# Reading a nanobody interface with a DUF1642 domain-containing protein

Our target is a DUF1642 domain-containing protein: MSYDLMVFEKAQAPNNKTEFIKWYENQVEWKEDHNYDSIEVSSANLKNWFMDMIQVFPPMEGEFALSDDEIENDEDLANRITDYCIGKDVIYACFAWSLAEDAYNTMLKIALKHGVGFFDVSGNGEIILSECDEQN

Our starting nanobody, numbered sequentially along the chain, is: QLQLVESGGGLVQAGGSMRLSCAASRNVYLFPMGWHRQAPGKQRELVAKIDGDDTDYADSVKGRFTISRDNTKNTVYLQMNSLKVEDTAVYYCAAERRKRLTYYWGQGTQVTVSS

Computed backbone of the complex, before any changes:
């Protein structure tokens, strides 16, 4: 089972938890008409988030996936390869559980940097919109 | 692109053993991995699944088949013992893209069990 986290465009998400969960459930039905492997479908803030994130956790698929040579030459980076599901308003990321702490910290830090929302899918359902929220 | 390639299939006598291998072109640690099979004229069915340390088996193969993985080689195995004629099928390796409700699939390897 993967350790799952999601970032999202805050302007597109409901403000309260009950409506947020309904919105989230609709988003992960993956009904957009594309393959969810290209960052070009996403908002500017999500693109900026993604470009920083993949330096630490490279994507499994798409333009920025590691080459065979990169995989052979850097075992640590190859072990960090992550399955991103890239939508217009959300990016859902699946990590190995052995990387859960590093993934949480990295993804949240970069989310705050680029002003995107953060949802701890595999945890207690924590939703973080800004630095004030992360204390809860 | 993640690629899965099965090997180890062939012809075997009933009561015999066979080991299938599935080599992945990328690290597959984050995926539940499984073996499925499809006999002629039947639907593809899950035979065995491994998710971390957890394994699960179809009732028809419990006690006879063992799924395992070697993460250092990006390889998943199916050890098949006490083979029966009804185990005859094409066997497919799968990586479960859980959130997308889809799979990466291998090409399949034929297992034929003769009496």
């Amino acid at each position: 089972m993967s350790y799952d986290l999601m970032v999202f465009e805050k302007a597109q998400a409901p403000n309260n938890k009950t409506e947020f969960i309904k919105w989230y459930e609709n988003q992960v039905e993956w009904k957009e008409d594309h393959n969810y492997d290209s960052i070009e479908v996403s908002s500017a803030n999500l693109k900026n988030w993604f470009m920083d994130m993949i330096q630490v956790f490279p994507p499994m698929e798409g333009e920025f996936a590691l080459s065979d040579d990169e995989i052979e030459n850097d075992e640590d980076l190859a072990n960090r390869i992550t399955d991103y599901c890239i939508g217009k308003d959300v990016i859902y990321a699946c990590f190995a559980w052995s990387l859960a702490e590093d993934a949480y910290n990295t993804m949240l830090k970069i989310a705050l940097k680029h002003g995107v929302g953060f949802f701890d899918v595999s945890g207690n359902g924590e939703i973080i919109l800004s630095e004030c929220d992360e204390q809860n | 692109q993640l690629q899965l390639v099965e090997s180890g299939g062939g012809l075997v006598q009933a009561g015999g053993s066979m080991r299938l291998s599935c080599a992945a072109s990328r690290n597959v640690y984050l995926f539940p991995m499984g073996w499925h099979r499809q006999a002629p004229g039947k639907q593809r069915e899950l035979v065995a699944k491994i998710d971390g340390d957890d394994t699960d088996y179809a009732d028809s193969v419990k006690g006879r088949f063992t799924i395992s993985r070697d993460n250092t080689k990006n390889t998943v195995y199916l050890q098949m013992n006490s083979l029966k004629v009804e185990d005859t099928a094409v066997y497919y390796c799968a990586a479960e893209r859980r959130k997308r409700l889809t799979y990466y699939w291998g090409q399949g390897t034929q297992v034929t069990v003769s009496s």

Every structure and binding effect we discuss is a computer prediction, not a laboratory measurement.

## Step 1: N27R and R97P

We begin with N27R in the binder's CDR1 and R97P in CDR3. N27 hydrogen-bonds to target N79, while R97 forms salt bridges with target D37 and D83.

Set against the starting design, our incumbent, the variant is predicted to bind far more weakly. It has no reliable pose. Proline removes a positive charge and constrains the backbone, but either replacement could be responsible.

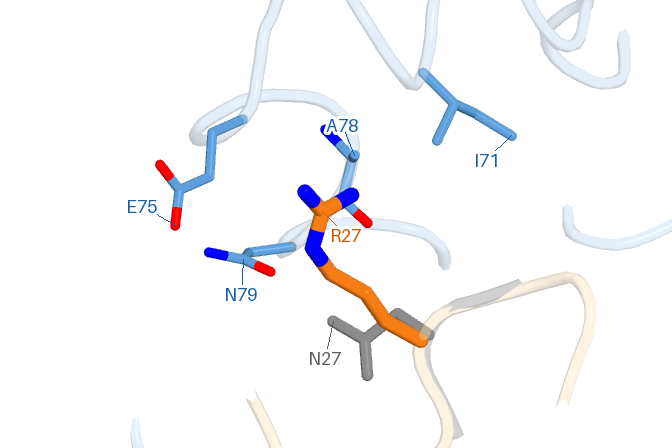
N27R is laid onto the earlier design's pose, with the old side chain gray, the new one orange, and target I71, E75, A78 and N79 blue. The close-ups each come from a single predicted structure, whose polar contacts are dashed; some don't hold up in repeat predictions, and the text doesn't count them.

## Step 2: N27W and R100W

Next come N27W and R100W. N27 contacts target N79. R100 hydrogen-bonds to the target backbone at N35, Y36 and Y84, rests against Y36 and C85, and pairs with D37 and D83.

The predicted outcome for binding is a large loss. The new contacts are uncertain, though tryptophan cannot reproduce arginine's charge or its fan of hydrogen-bond donors, which plausibly contributes.

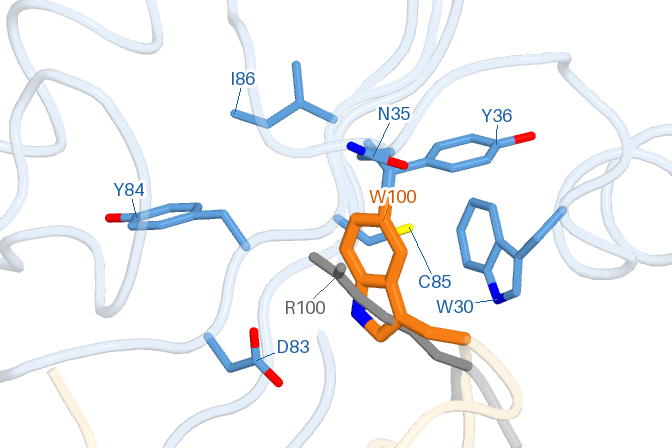
R100W is shown with target W30, N35, Y36, D83, Y84 and C85.

## Step 3: L30E and R98H

Now consider L30E and R98H. L30 only grazes a patch of the target that includes M60, I81, D83, F95 and A96, and R98 leans on target M1.

This variant shows a loss in computed affinity, and we cannot place it with confidence. A glutamate may be unwelcome beside nonpolar groups and an aspartate, although we cannot separate its effect from the histidine's.

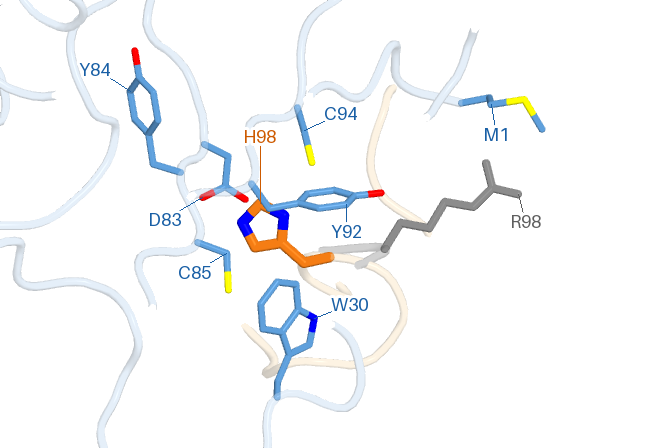
R98H is shown with target M1, W30, D83, Y92 and C94.

## Step 4: L30V and Y104N

L30V shortens that same lightly touching leucine. With it comes Y104N, replacing a CDR3 tyrosine that lies against target E61 and hydrogen-bonds to it.

Predicted binding resembles that of the incumbent, which we keep. V30 sits against target S2, F95 and A96, while N104 makes no lasting contact. Binder R97 gains a salt bridge to target E61, and both R97 and R100 lose theirs to target D37. Gains and losses may be cancelling out.

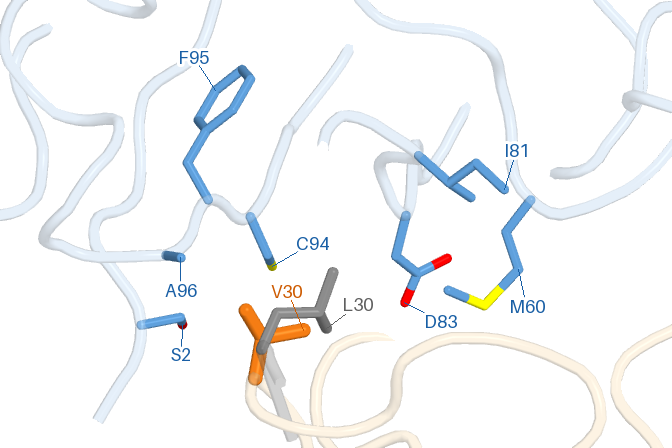
L30V is shown with target S2, M60, D83, F95 and A96.

## Step 5: R98G and K99P

R98G and K99P change neighbours in CDR3. R98 touches target M1. K99 lies against target W30 and Y92, and its backbone hydrogen-bonds to W30.

Compared with the incumbent, the variant's modelled binding is far inferior, and no dependable pose emerges. Proline lacks a backbone NH and glycine adds flexibility, so together they may disturb the loop where it meets target W30.

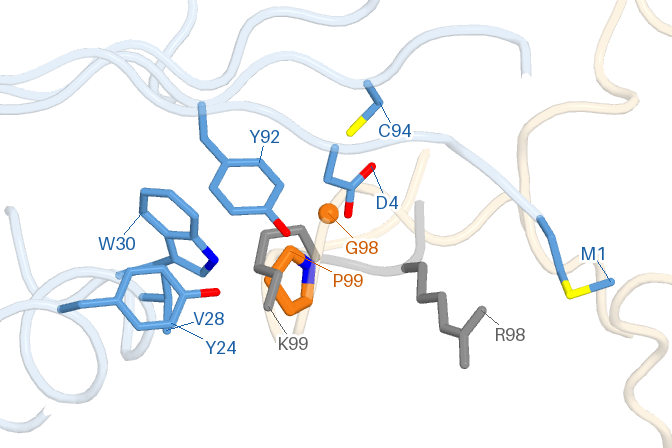
R98G and K99P are shown with target M1, V28, W30 and Y92.

## Step 6: R97Y

Here we have a single replacement, R97Y. An aromatic ring takes over from the arginine that bridges to target D37 and D83.

The result for predicted binding is a large loss. We have no trustworthy view of the tyrosine's contacts, but this time the effect belongs to one position. The natural inference is that these target aspartates favor a positive partner.

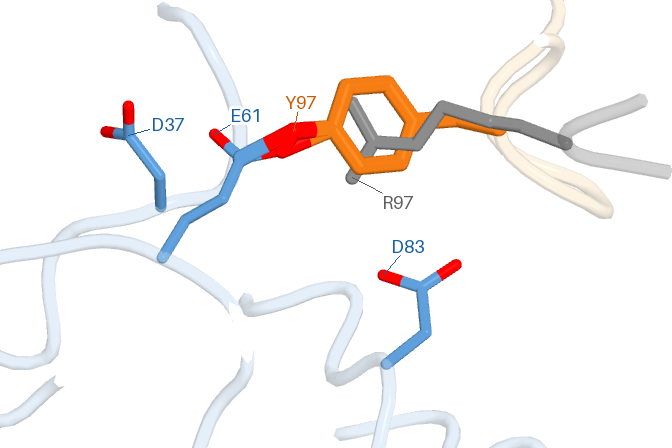
R97Y is shown with target D37, E61 and D83.

## Step 7: R26A and R97F

R26A trims a CDR1 arginine that lies along target M60 and I71 and pairs with D68. R97F puts phenylalanine in place of the partner of target D37 and D83.

For this pair, expected affinity drops sharply, with no convincing pose. That agrees with step 6, and since changing R97 alone can do so much damage, we learn little about R26.

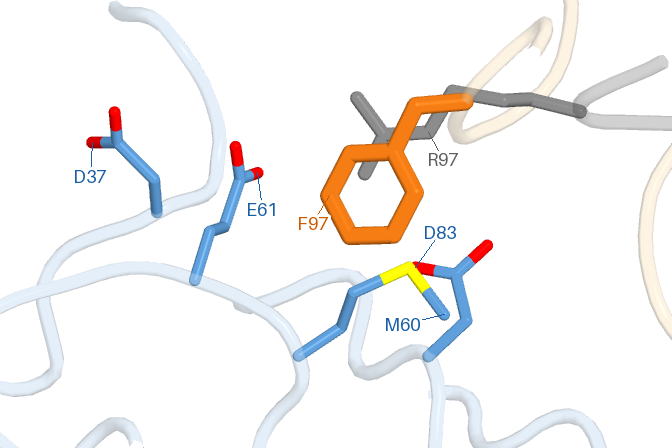
R97F is shown with target D37, M60, E61 and D83.

## Step 8: R26W and R98W

With R26W and R98W, tryptophan replaces both the arginine beside target M60, D68 and I71 and the one on target M1.

Modelled binding trails the incumbent's by a wide margin, and the complex is too uncertain to read. Losing the charge facing target D68 could matter, as could the bulk of either ring.

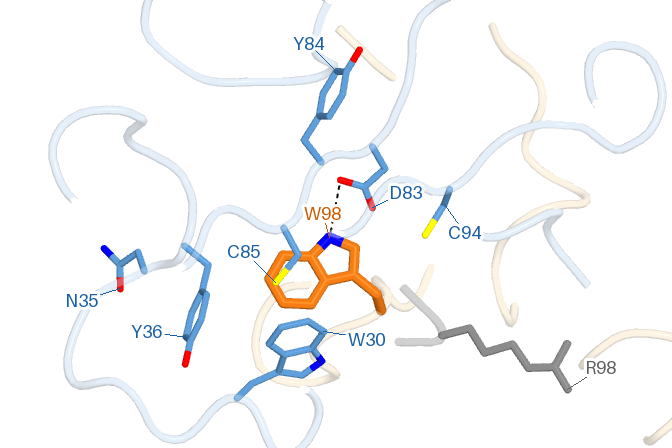
R98W is shown with target W30, Y36, D83, C85 and C94.

## Step 9: R98T

Now R98T comes alone, exchanging the long arginine that rests on target M1 for a small, neutral threonine.

Set against the incumbent, this variant has superior predicted binding, and we carry R98T forward. T98 has no persistent contact with the target, so its contacts do not explain the gain. Perhaps a short, branched side chain suits the shape of the loop.

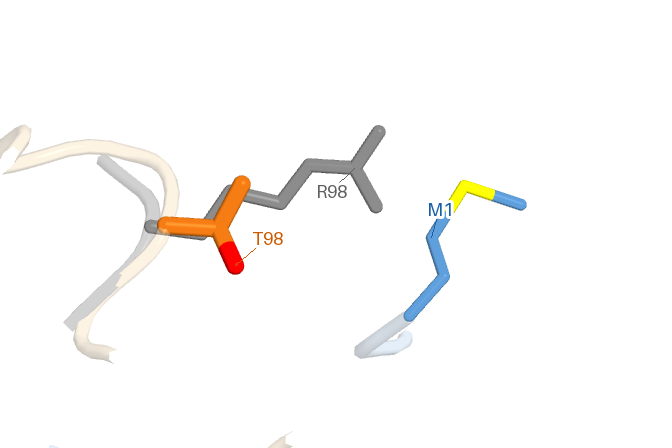
R98T is shown with target M1.

## Step 10: R97L

On this new background we try R97L. The arginine still forms salt bridges with target D37 and D83, and leucine offers a purely aliphatic side chain.

The computed outcome for target engagement is a large loss, without a credible pose. Since leucine fares as tyrosine does, the missing charge looks a likelier cause than aromatic bulk.

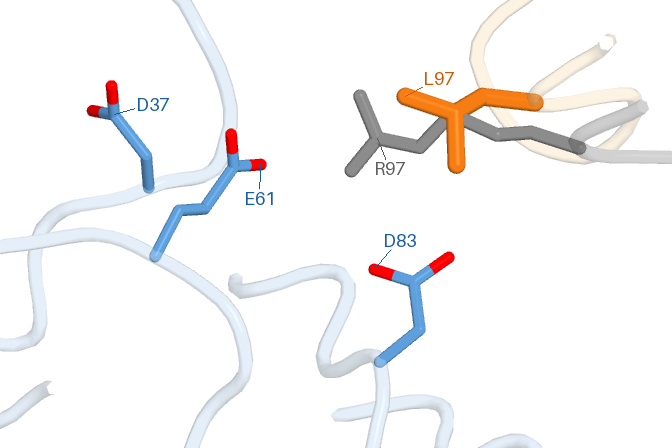
R97L is shown with target D37, E61 and D83.

## Step 11: K99L and R100E

We turn to K99L and R100E. In the incumbent, K99 touches target V28 and Y92 and keeps its backbone bond to W30. R100 hydrogen-bonds to the target backbone at N35, Y36 and Y84, pairs with D37 and rests on C85.

The variant shows a steep fall in predicted affinity, and its placement is unresolved. Reversing the charge beside target D37 is the obvious suspect, though the leucine may contribute.

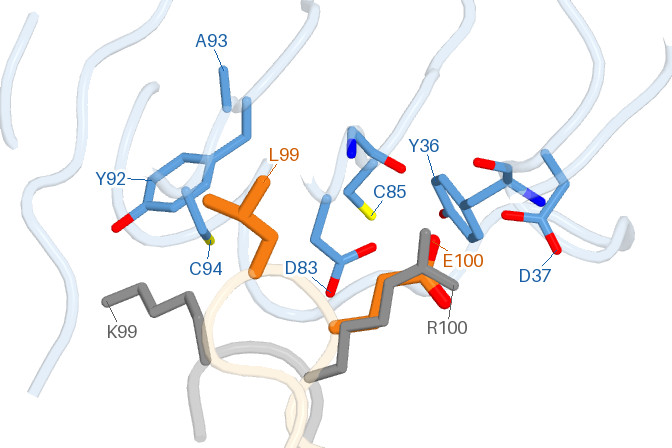
K99L and R100E are laid onto the earlier design's pose, with target Y36, D37, D83, Y84, C85 and Y92.

## Step 12: R100G

R100G, on its own, removes the side chain that reaches target D37, C85 and the nearby backbone.

Predicted binding falls far behind the incumbent's. We have no reliable structure to inspect, but position 100 is now isolated. Its network of polar contacts probably anchors CDR3, and glycine may also loosen the loop.

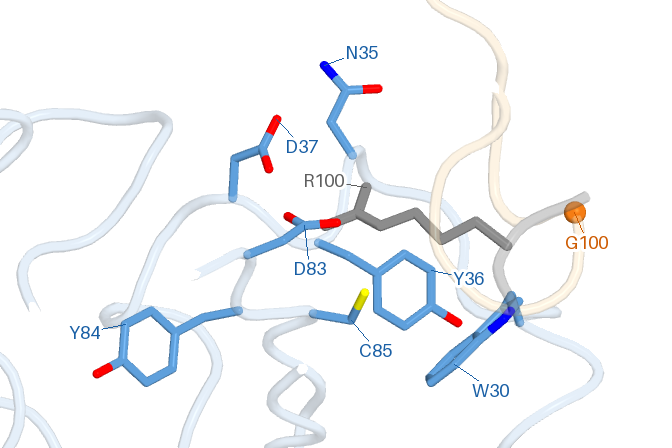
R100G is shown with target N35, Y36, D37, D83, Y84 and C85.

## Step 13: L30F

Back in CDR1, L30F enlarges a leucine that, in the incumbent, sits against target A96.

Compared with the incumbent, modelled binding is inferior. Yet F30 reaches target M60 and D83 as well as A96, and binder R100 gains contact with target W30. These added contacts do not explain the loss; possibly the rigid ring fits here less comfortably than leucine or valine.

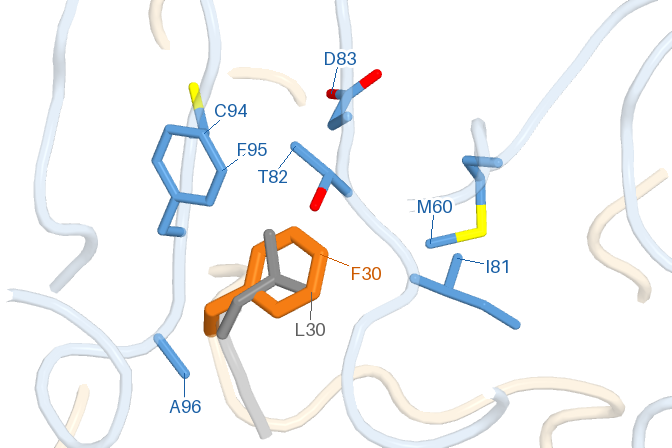
L30F is shown with target M60, I81, D83, C94 and A96.

## Step 14: R26W and R97I

Next we pair R26W with R97I. R26 now lies along target M60, I71 and I81, hydrogen-bonds to the L66 backbone and pairs with D68. R97 bridges to target D37 and D83.

The predicted outcome is a large loss of binding, with no settled pose. This fits the other uncharged replacements at position 97, and leaves the cost of R26W itself unknown.

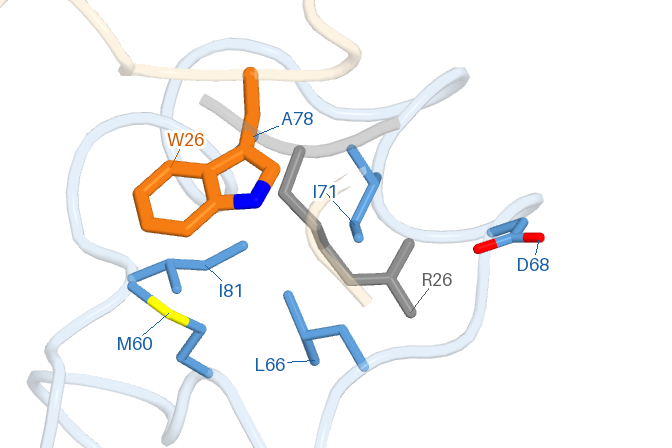
R26W is shown with target M60, L66, D68, I71 and I81.

## Step 15: Y29S and L101G

Y29S and L101G both shrink side chains. Y29, in CDR1, hydrogen-bonds to the backbone of target N79 and touches A96. L101, in CDR3, has no consistent partner on the target.

This variant gives a gain in computed affinity, and both replacements join the incumbent. S29 merely brushes target A96 and G101 makes no regular contact, so the contacts offer no explanation. Less bulk may help the loops settle, but we cannot credit either replacement alone.

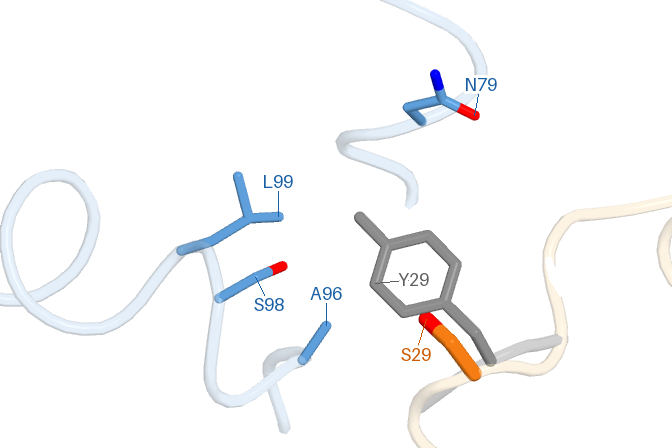
Y29S is shown with target N79, A96, S98 and L99.

## Step 16: F31Y and K99E

F31Y adds a hydroxyl to a CDR1 ring resting on target M60 and D83. K99E reverses the charge of the residue that touches target Y92 and bonds through its own backbone to target W30.

Predicted binding surpasses the incumbent's, so we keep both. Y31 preserves the ring's packing and adds a hydrogen bond to target D83. E99 retains the contacts with target W30 and Y92, although it brings a negative charge near target D4. The new hydrogen bond may outweigh that repulsion, but neither replacement is tested separately.

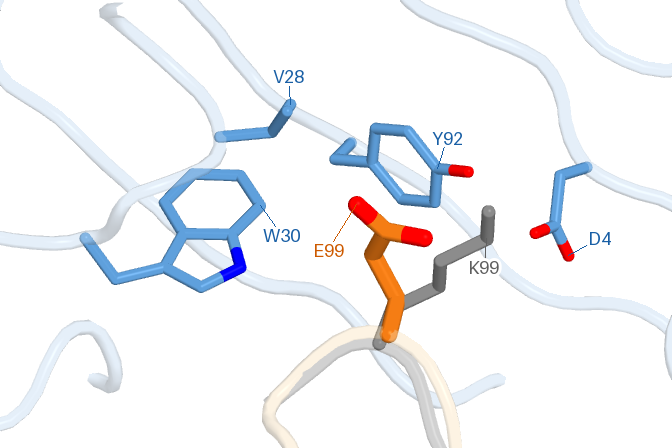
K99E is shown with target D4, V28, W30 and Y92.

## What this target wants from a binder

The best design in our series carries Y29S, F31Y, R98T, K99E and L101G. It is predicted to bind far better than the start, with a confidently modelled interface.

Its sequence is: QLQLVESGGGLVQAGGSMRLSCAASRNVSLYPMGWHRQAPGKQRELVAKIDGDDTDYADSVKGRFTISRDNTKNTVYLQMNSLKVEDTAVYYCAAERTERGTYYWGQGTQVTVSS

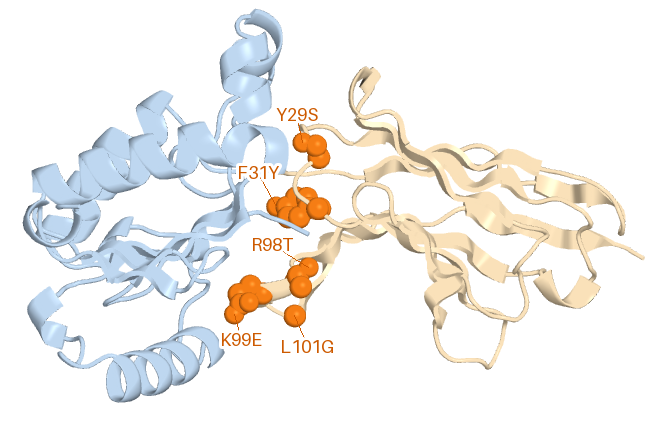
The final complex shows the target in pale blue and the binder in pale orange, with side chains that differ from the start as orange spheres.

Above all, the predictions favor arginines at binder positions 97 and 100. In the final complex both pair with target D83, and R100 also reaches target D37 and the backbone of N35, Y36 and Y84. Every variant that replaces either one has far weaker predicted binding.

In CDR1, the favored design keeps R26 beside target D68 and its nonpolar neighbours, and N27 bonded to target N79, though neither is tested alone. Position 30 seems to suit a modest aliphatic side chain, and tyrosine at 31 supplies both packing and a hydrogen bond to target D83. Elsewhere, binder D51 bonds to the backbone of target M1 but is never varied. Binder Y104 bonds to target E61, yet appears replaceable, at least alongside L30V.

The predictions favor threonine at binder position 98, and small residues at 29 and 101 taken together. Position 99 accepts either charge in the designs we keep, so its backbone bond to target W30 may matter more than its charge.

What should we avoid? The predictions argue against giving up R97 or R100, and against phenylalanine at 30. Less certainly, because they come from paired replacements, they also discourage an acid at 30 and proline within this stretch of CDR3.